# Shaping a minibinder against a bacterial glutaredoxin domain

The target was a bacterial glutaredoxin domain-containing protein. Its binding site comprised a largely hydrophobic N-terminal helix and a neighbouring patch of proline, phenylalanine and basic residues.

Target sequence: MMKAIRWILGKIILAVDAITAPTPMARSVEAQQKLDEATAKLKLYQYHACPFCVKVRREIRRLNLNIELIDAKEPAAEKRLMENGGKRQVPCLYIINPDNSTTWLYESDAIIIFLQTLAKESV

The starting design was a helical minibinder of 88 residues: SPVNFDYERFLELMEEDEADGLIYFVVFVVADLFFYAGGTPEQFEGFADMMESLFVSLTNEDDDGEDAAEEQKWFREALEEVKRQLAQ

A model of the two together, with the target as the first chain:
């Protein structure tokens, strides 16, 4: 019974996401290329129907970012998330920093602020 | 977002009945998505009707009996809470 209600609520979230999808930002080809170089250093660990993950993916769409999505339900991805990030929680943004160090950024609101800042500074 | 998610109420609902807690959470998530996309409080009434209809349809298709009506009532009540906050 709980599995059925979770499935139903997931369907509702995904339907709302589809209906209310934000319009991506437009940029010059040059500005978008610079941004794509920066976002190539990012990977988002996420689940498809997770509400917080949907929230982050919507902002990625709105900002017109190209970020690799990692299905954290896959065993290898789950292992990397737990061992390197420290907890089995999504969404989590994997970041390769300019000095080649890595950051595992948790919490959807923090991820959104990071992405908004990146998009603003890269133009 | 013009809506305020009451985290303490969410936790109380989860303790009492996990389905009620999850419904409360999801209703506030979808409201947040609607307003973030540029929806207005005036438009929310029609959106809420559509969400309720979808929830009713899906719960009726998965009907194992009595719980669907109670869940549908709670889904409606959670939507009404969002509407009350918008009127303030």
């Amino acid at each position: 019974m709980m599995k059925a209600i979770r499935w139903i609520l997931g369907k509702i979230i995904l339907a709302v996401d589809a209906i209310t999808a934000p319009t991506p930002m437009a940029r010059s080809v040059e500005a978008q290329q610079k941004l794509d170089e920066a976002t190539a250093k990012l990977k988002l660990y996420q689940y498809h129907a997770c509400p917080f993950c949907v929230k982050v993916r919507r902002e990625i769409r709105r900002l017109n970012l190209n970020i690799e999505l990692i299905d954290a339900k896959e065993p290898a991805a789950e292992k990397r998330l737990m061992e390197n990030g420290g907890k089995r929680q999504v969404p989590c943004l994997y970041i390769i920093n300019p000095d080649n160090s890595t950051t595992w950024l948790y919490e959807s609101d923090a991820i959104i602020i990071f992405l908004q800042t990146l998009a603003k500074e890269s133009v | 977002s013009p809506v305020n998610f009451d985290y303490e109420r969410f936790l109380e609902l989860m303790e009492e009945d996990e389905a009620d807690g999850l419904i409360y959470f999801v209703v506030f998530v979808v409201a947040d998505l609607f307003f973030y996309a540029g929806g207005t409080p005036e438009q929310f009434e029609g959106f809420a009707d559509m969400m309720e209809s979808l929830f009713v349809s899906l719960t009726n298709e998965d009907d194992d009996g009595e719980d669907a009506a109670e869940e549908q009532k709670w889904f409606r009540e959670a939507l009404e809470e969002v509407k009350r906050q918008l009127a303030q």

All structures and binding outcomes here were computational estimates, and none was measured. Each variant was made from, and compared with, the best design up to that point, called the parent.

## The middle of helices 2 and 3

With V26A+L54R, the predicted association with the target deteriorated. In the parent, binder Val26 on helix 2 lay against target Leu9 and Ile13, and binder Leu54 on helix 3 against target Ile12. The variant could not be placed reliably. Shrinking one hydrophobic side chain and putting a charge in place of another probably suited this greasy surface poorly, though their effects could not be separated.

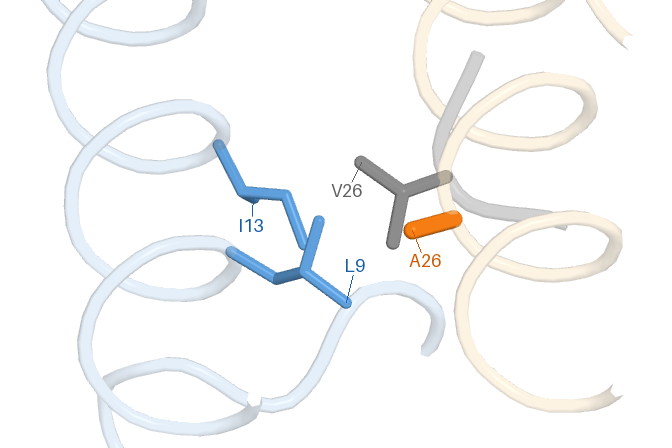
V26A is shown with target Leu9 and Ile13, with the old side chain gray, the new one orange and target residues blue. Here and below, any dashes link polar atoms that lie close in one sampled model; only those that persist from model to model count as bonds in the text.

Introducing V30A greatly improved the modelled grip, and this variant became the parent. Binder Val30 had touched target Ile13 and Val16, whereas alanine touched only Val16. Nearby, binder Val29 gained packing against target Lys55, and binder Asp32 formed a salt bridge with that lysine. The smaller side chain may have let helix 2 settle more comfortably against the target.

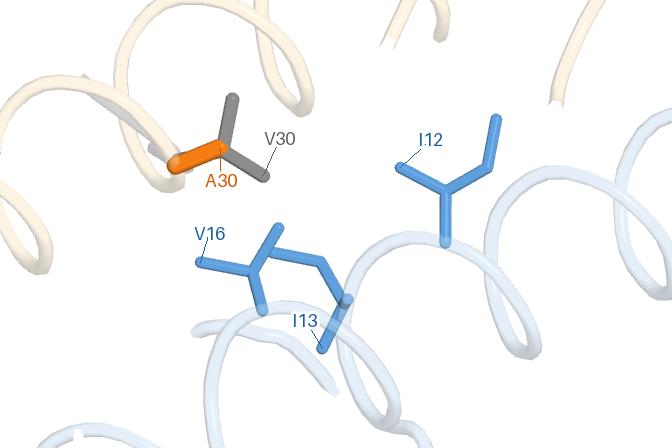
V30A is shown with target Ile12, Ile13 and Val16.

With V29F, the predicted affinity fell sharply. Binder Val29 had sat among target Ile13, Pro51 and Lys55, where the two parts of the site met. No trustworthy arrangement emerged for the variant, so its contacts could not explain the loss.

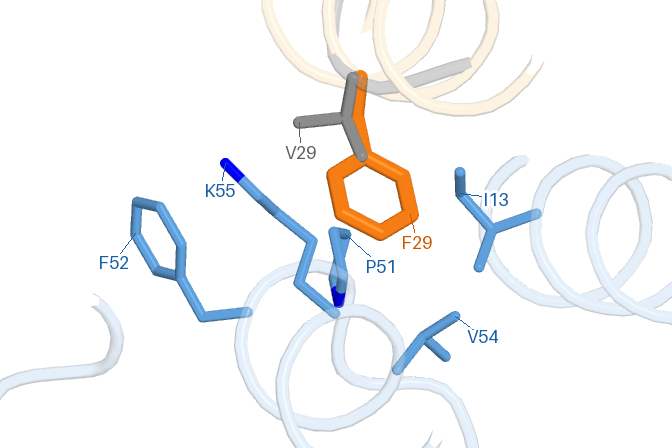
V29F is laid onto the parent's pose beside target Ile13, Pro51, Phe52 and Lys55.

## The basic patch and the flank of helix 3

The Y36D variant showed far better computed binding and was carried forward. In the starting design, binder Tyr36 had contacted target Glu59 and Arg62, but in the parent it had no consistent partner. Aspartate at this position, late in helix 2, formed a salt bridge with target Arg58, and binder Leu33 gained contact with target Asp17. A short acidic side chain plausibly suited these basic surroundings better than an unengaged ring.

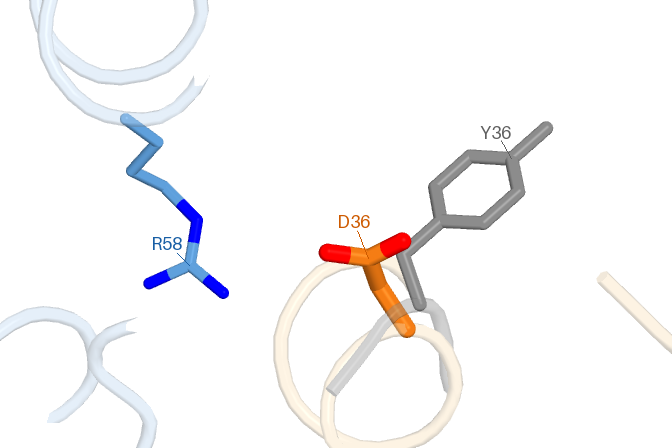
Y36D is shown with target Arg58.

Placing L54W on the parent greatly loosened its predicted grip. Binder Leu54 had rested on target Ile12, and the tryptophan variant had no dependable placement. The indole may have been too bulky for a space that accommodated leucine.

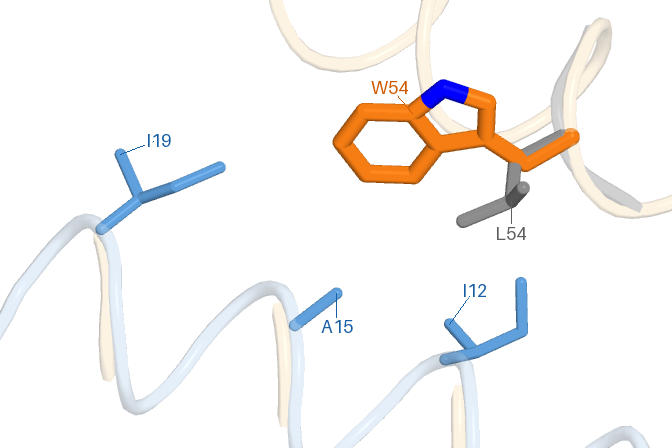
L54W is laid onto the parent's pose beside target Ile12, Ala15 and Ile19.

With A37E, the expected affinity stayed about where it was, and the parent was kept. Binder Ala37 had touched target Thr20, while glutamate reached target Pro22 and paired with Arg62. Binder Val26 gained target Ile12, but both contacts that had arrived with Y36D disappeared. One salt bridge seemed to have been traded for another.

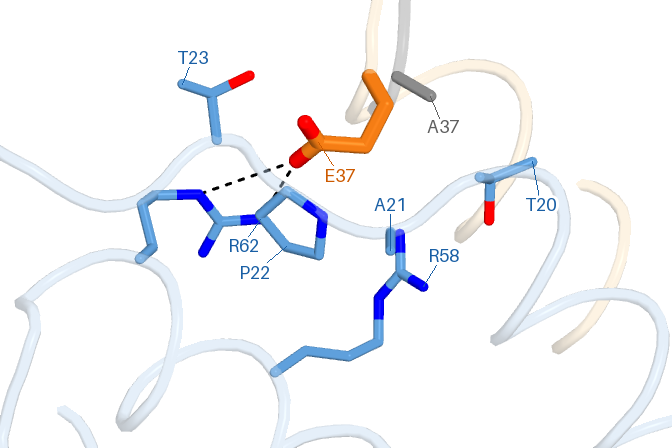
A37E is shown with target Thr20, Pro22, Arg58 and Arg62.

## The proline patch and the binder's loops

The V29F+D63L variant showed better predicted binding and became the parent. Binder Phe29 kept valine's target partners, Ile13, Pro51 and Lys55. In the loop after helix 3, binder Asp63 had lacked a stable contact, whereas leucine met target Ile5, a natural hydrophobic pairing. Binder Phe5 and Tyr7 gained target Phe52, and Tyr7 also reached target Gln89, although binder Glu18 and Asp32 lost their salt bridges.

V29F alone had fared very badly, which made Leu63 a tempting explanation. However, the parent had since acquired Asp36, and D63L was never tested alone, so neither substitution could take the credit.

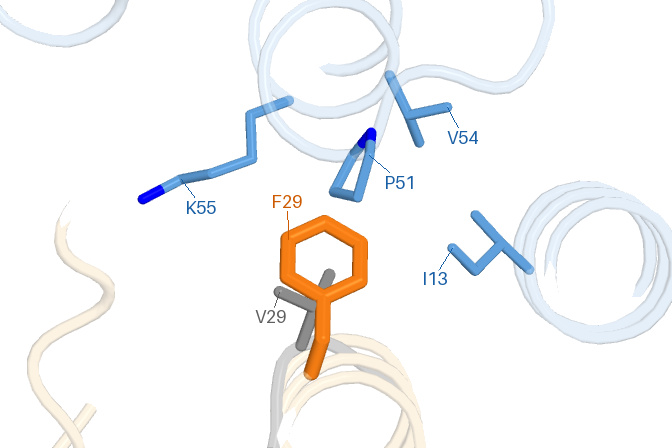
V29F is shown with target Ile13, Pro51, Val54 and Lys55.

With D17E+I23T, the modelled association weakened. Binder Asp17, in the loop before helix 2, had grazed target Met2, and glutamate held no lasting contact. Binder Ile23 had packed against target Leu9, which the smaller, more polar threonine only brushed. Binder Phe5, Tyr7 and Phe10 lost target Phe52, Gln89 and Pro51, respectively. The bridge from binder Asp36 to target Arg58, no longer steady in the parent, returned. Either substitution could have caused the decline.

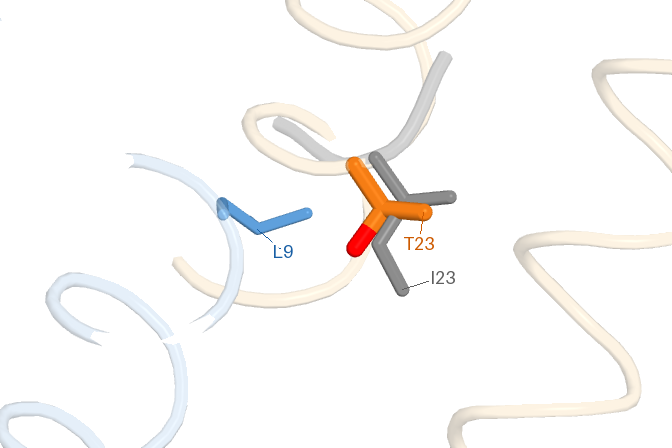
I23T is shown with target Leu9.

Introducing F29H loosened the predicted grip. Binder His29 still touched target Ile13 and Pro51 and added a hydrogen bond to the Pro51 backbone, but it lacked phenylalanine's packing against target Lys55. Burying a polar ring costs interactions with water, and one hydrogen bond may not have repaid that cost.

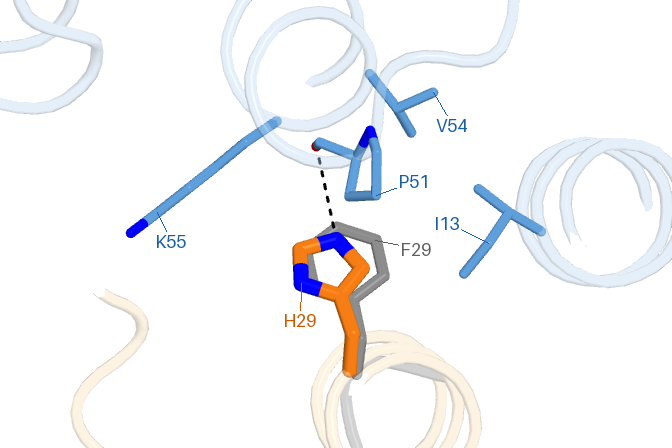
F29H is shown with target Ile13, Pro51, Val54 and Lys55.

## The C-terminal turn of helix 2

With A37Q, the computed affinity hardly moved. Glutamine kept alanine's contact with target Thr20 and extended to target Pro22, while binder Phe29 lost target Ile13. The extra reach apparently brought no net benefit.

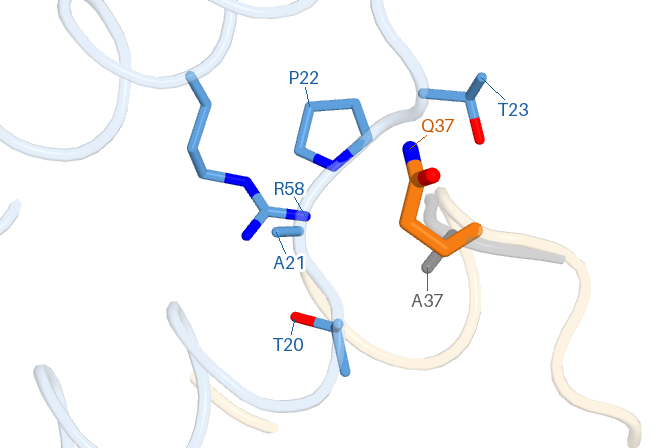
A37Q is shown with target Thr20, Pro22 and Arg58.

The A37Y variant showed essentially unchanged predicted binding. Tyrosine lay against target Thr20 as alanine had, and binder Asp36 regained its bridge to target Arg58. Tolerance of so large a ring suggested open space beside this position.

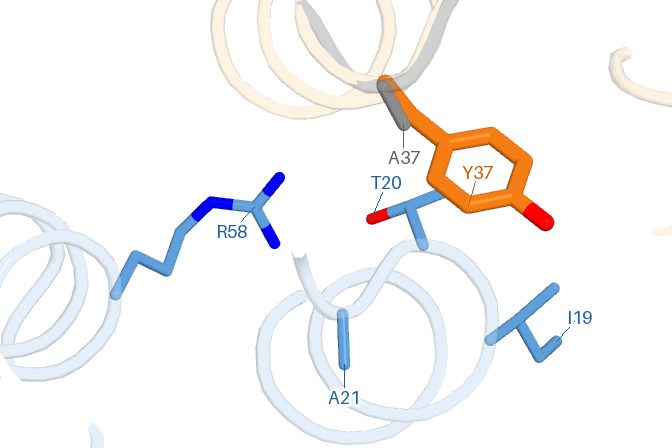
A37Y is shown with target Ile19, Thr20, Ala21 and Arg58.

With A37S, the modelled association seemed to hold. Serine also touched target Thr20, and its hydroxyl found no new target partner. Binder position 37 thus appeared indifferent to the sizes and polarities tried, and the parent retained alanine.

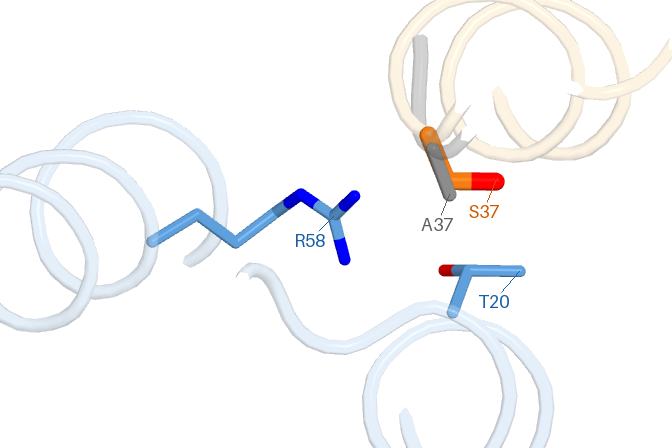
A37S is shown with target Thr20 and Arg58.

## Helix 1 and the contacts along the target's N-terminal helix

Grafting F10V+V26W onto the parent greatly loosened its computed grip. Binder Phe10 on helix 1 had covered target Pro51 and Phe52, and valine held neither. Binder Trp26 kept valine's contacts with target Leu9 and Ile13, hydrogen-bonded to the Leu9 backbone and reached target Pro51. Binder Phe75 gained target Leu9 and Ile12, but binder Phe5 and Tyr7 lost their partners. The smaller residue at 10, the larger one at 26, or both may have dislodged helix 1.

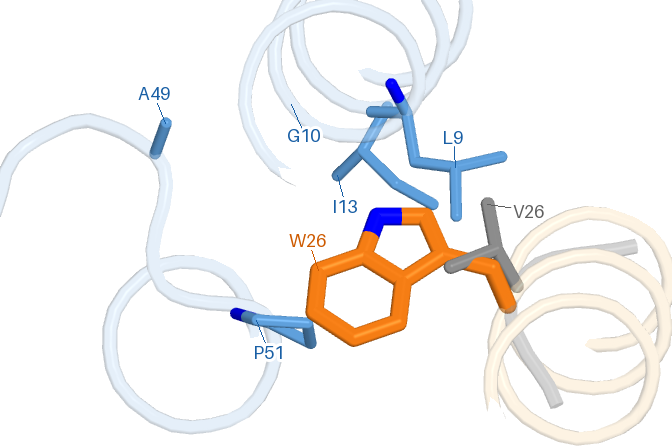
V26W is shown with target Leu9, Gly10, Ile13, Ala49 and Pro51.

With D17L, the predicted affinity fell. Like aspartate, leucine only skimmed target Met2. Farther away, binder Phe5, Tyr7 and Phe10 lost the same contacts as with D17E+I23T, while binder Leu11 gained target Phe52 and binder Asp36 paired with target Arg58. This suggested an indirect role for binder Asp17, perhaps in shaping the loop that positioned helix 1.

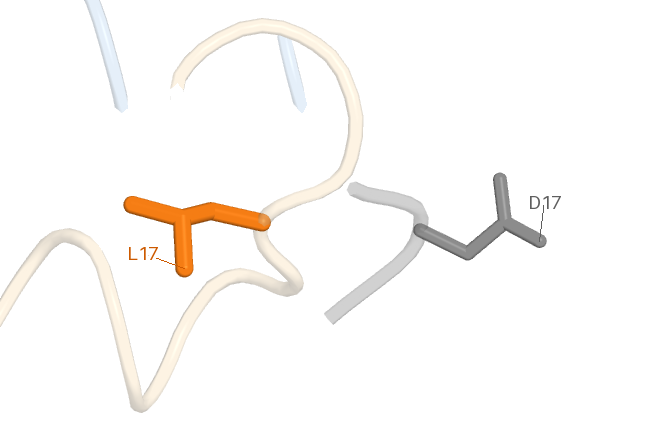
D17L is shown with the parent laid onto the new pose and no target residue near enough to draw.

The D62E variant showed about the same modelled binding and was not kept. At the end of helix 3, binder Asp62 had scarcely reached target Trp7 and Ile8, and the longer glutamate rested against both. Binder Glu18 recovered target Met2 and Arg6, and binder Val26 gained target Ile12, but binder Phe5 and Tyr7 let go. The gains and losses may have cancelled.

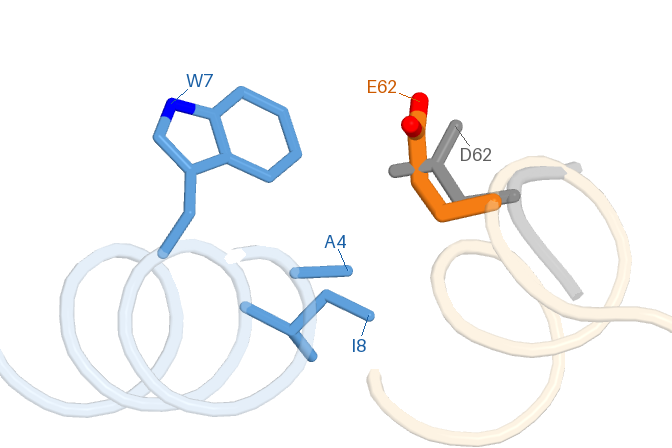
D62E is shown with target Ala4, Trp7 and Ile8.

With M51I, the predicted association held roughly steady, and the parent stayed. Binder Met51 on helix 3 had leaned on target Val16, whereas the shorter, branched isoleucine made only glancing contact with target Ile12 and Val16. Close packing here seemed dispensable, at least with another hydrophobic residue in place.

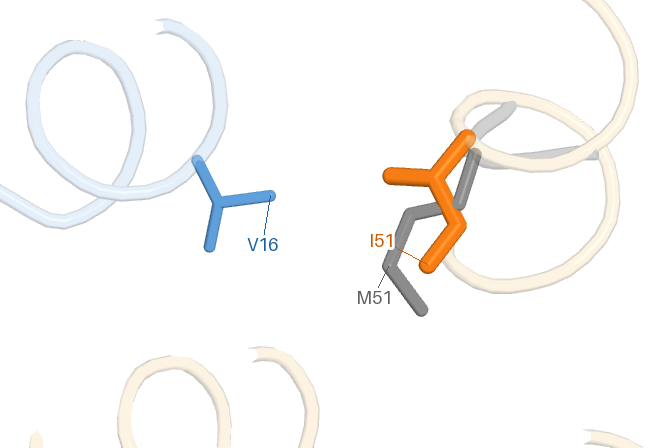
M51I is shown with target Val16.

Introducing D17W loosened the expected grip. Where aspartate had only grazed target Met2, tryptophan packed against both Met2 and Arg6, and binder Asp36 again bridged to target Arg58. Yet binder Phe5, Tyr7 and Phe10 lost the same contacts as in the other variants at position 17. That recurrence supported a structural role for aspartate, whose short side chain often steadies loops by hydrogen-bonding to nearby backbone.

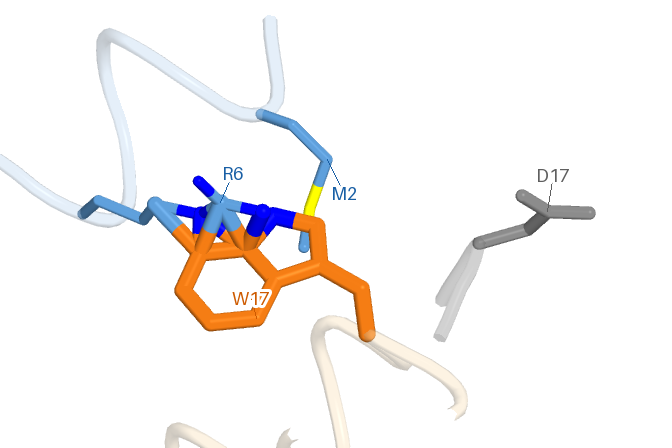
D17W is shown with target Met2 and Arg6, with the parent laid onto the new pose.

## The whole interface

The best design overall carried V29F+V30A+Y36D+D63L. Its predicted binding was far better than that of the start, and its interface was modelled with confidence.

Final sequence: SPVNFDYERFLELMEEDEADGLIYFVVFFAADLFFDAGGTPEQFEGFADMMESLFVSLTNEDLDGEDAAEEQKWFREALEEVKRQLAQ

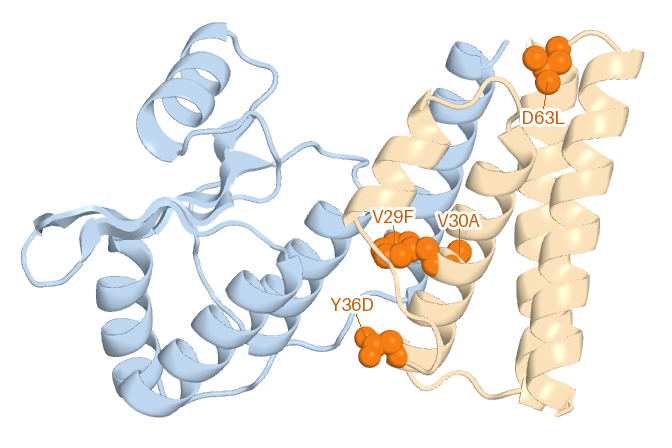
The final complex is shown with the target pale blue, the binder pale orange and the side chains that differ from the start as orange spheres.

The predictions favored a hydrophobic face along the target's N-terminal helix. Binder Leu22, Ile23 and Val26 covered target Leu9, binder Leu54 and Phe55 met target Ile12, and binder Ala30, Leu33, Phe47 and Met51 surrounded target Val16. Binder Leu63 extended this face at target Ile5. Aromatic binder residues, including Phe10, Phe25 and Phe29, covered the patch around target Pro51 and Phe52.

On the binder, the models preferred small alanine to valine at 30, aspartate to tyrosine at 36 near the basic patch, and leucine at 54. They also favored keeping aspartate at 17, although it hardly touched the target. Phenylalanine outranked histidine at 29, but did well only alongside Asp36 and Leu63. Positions 37, 51 and 62 tolerated the substitutions tried without benefit.

The predictions argued against tryptophan at 54 and against the paired changes that disturbed Phe10, Ile23 or Val26. Above all, they favored keeping binder Phe10 on target Pro51: every variant seen to lose that contact ranked below its parent, whatever it gained elsewhere.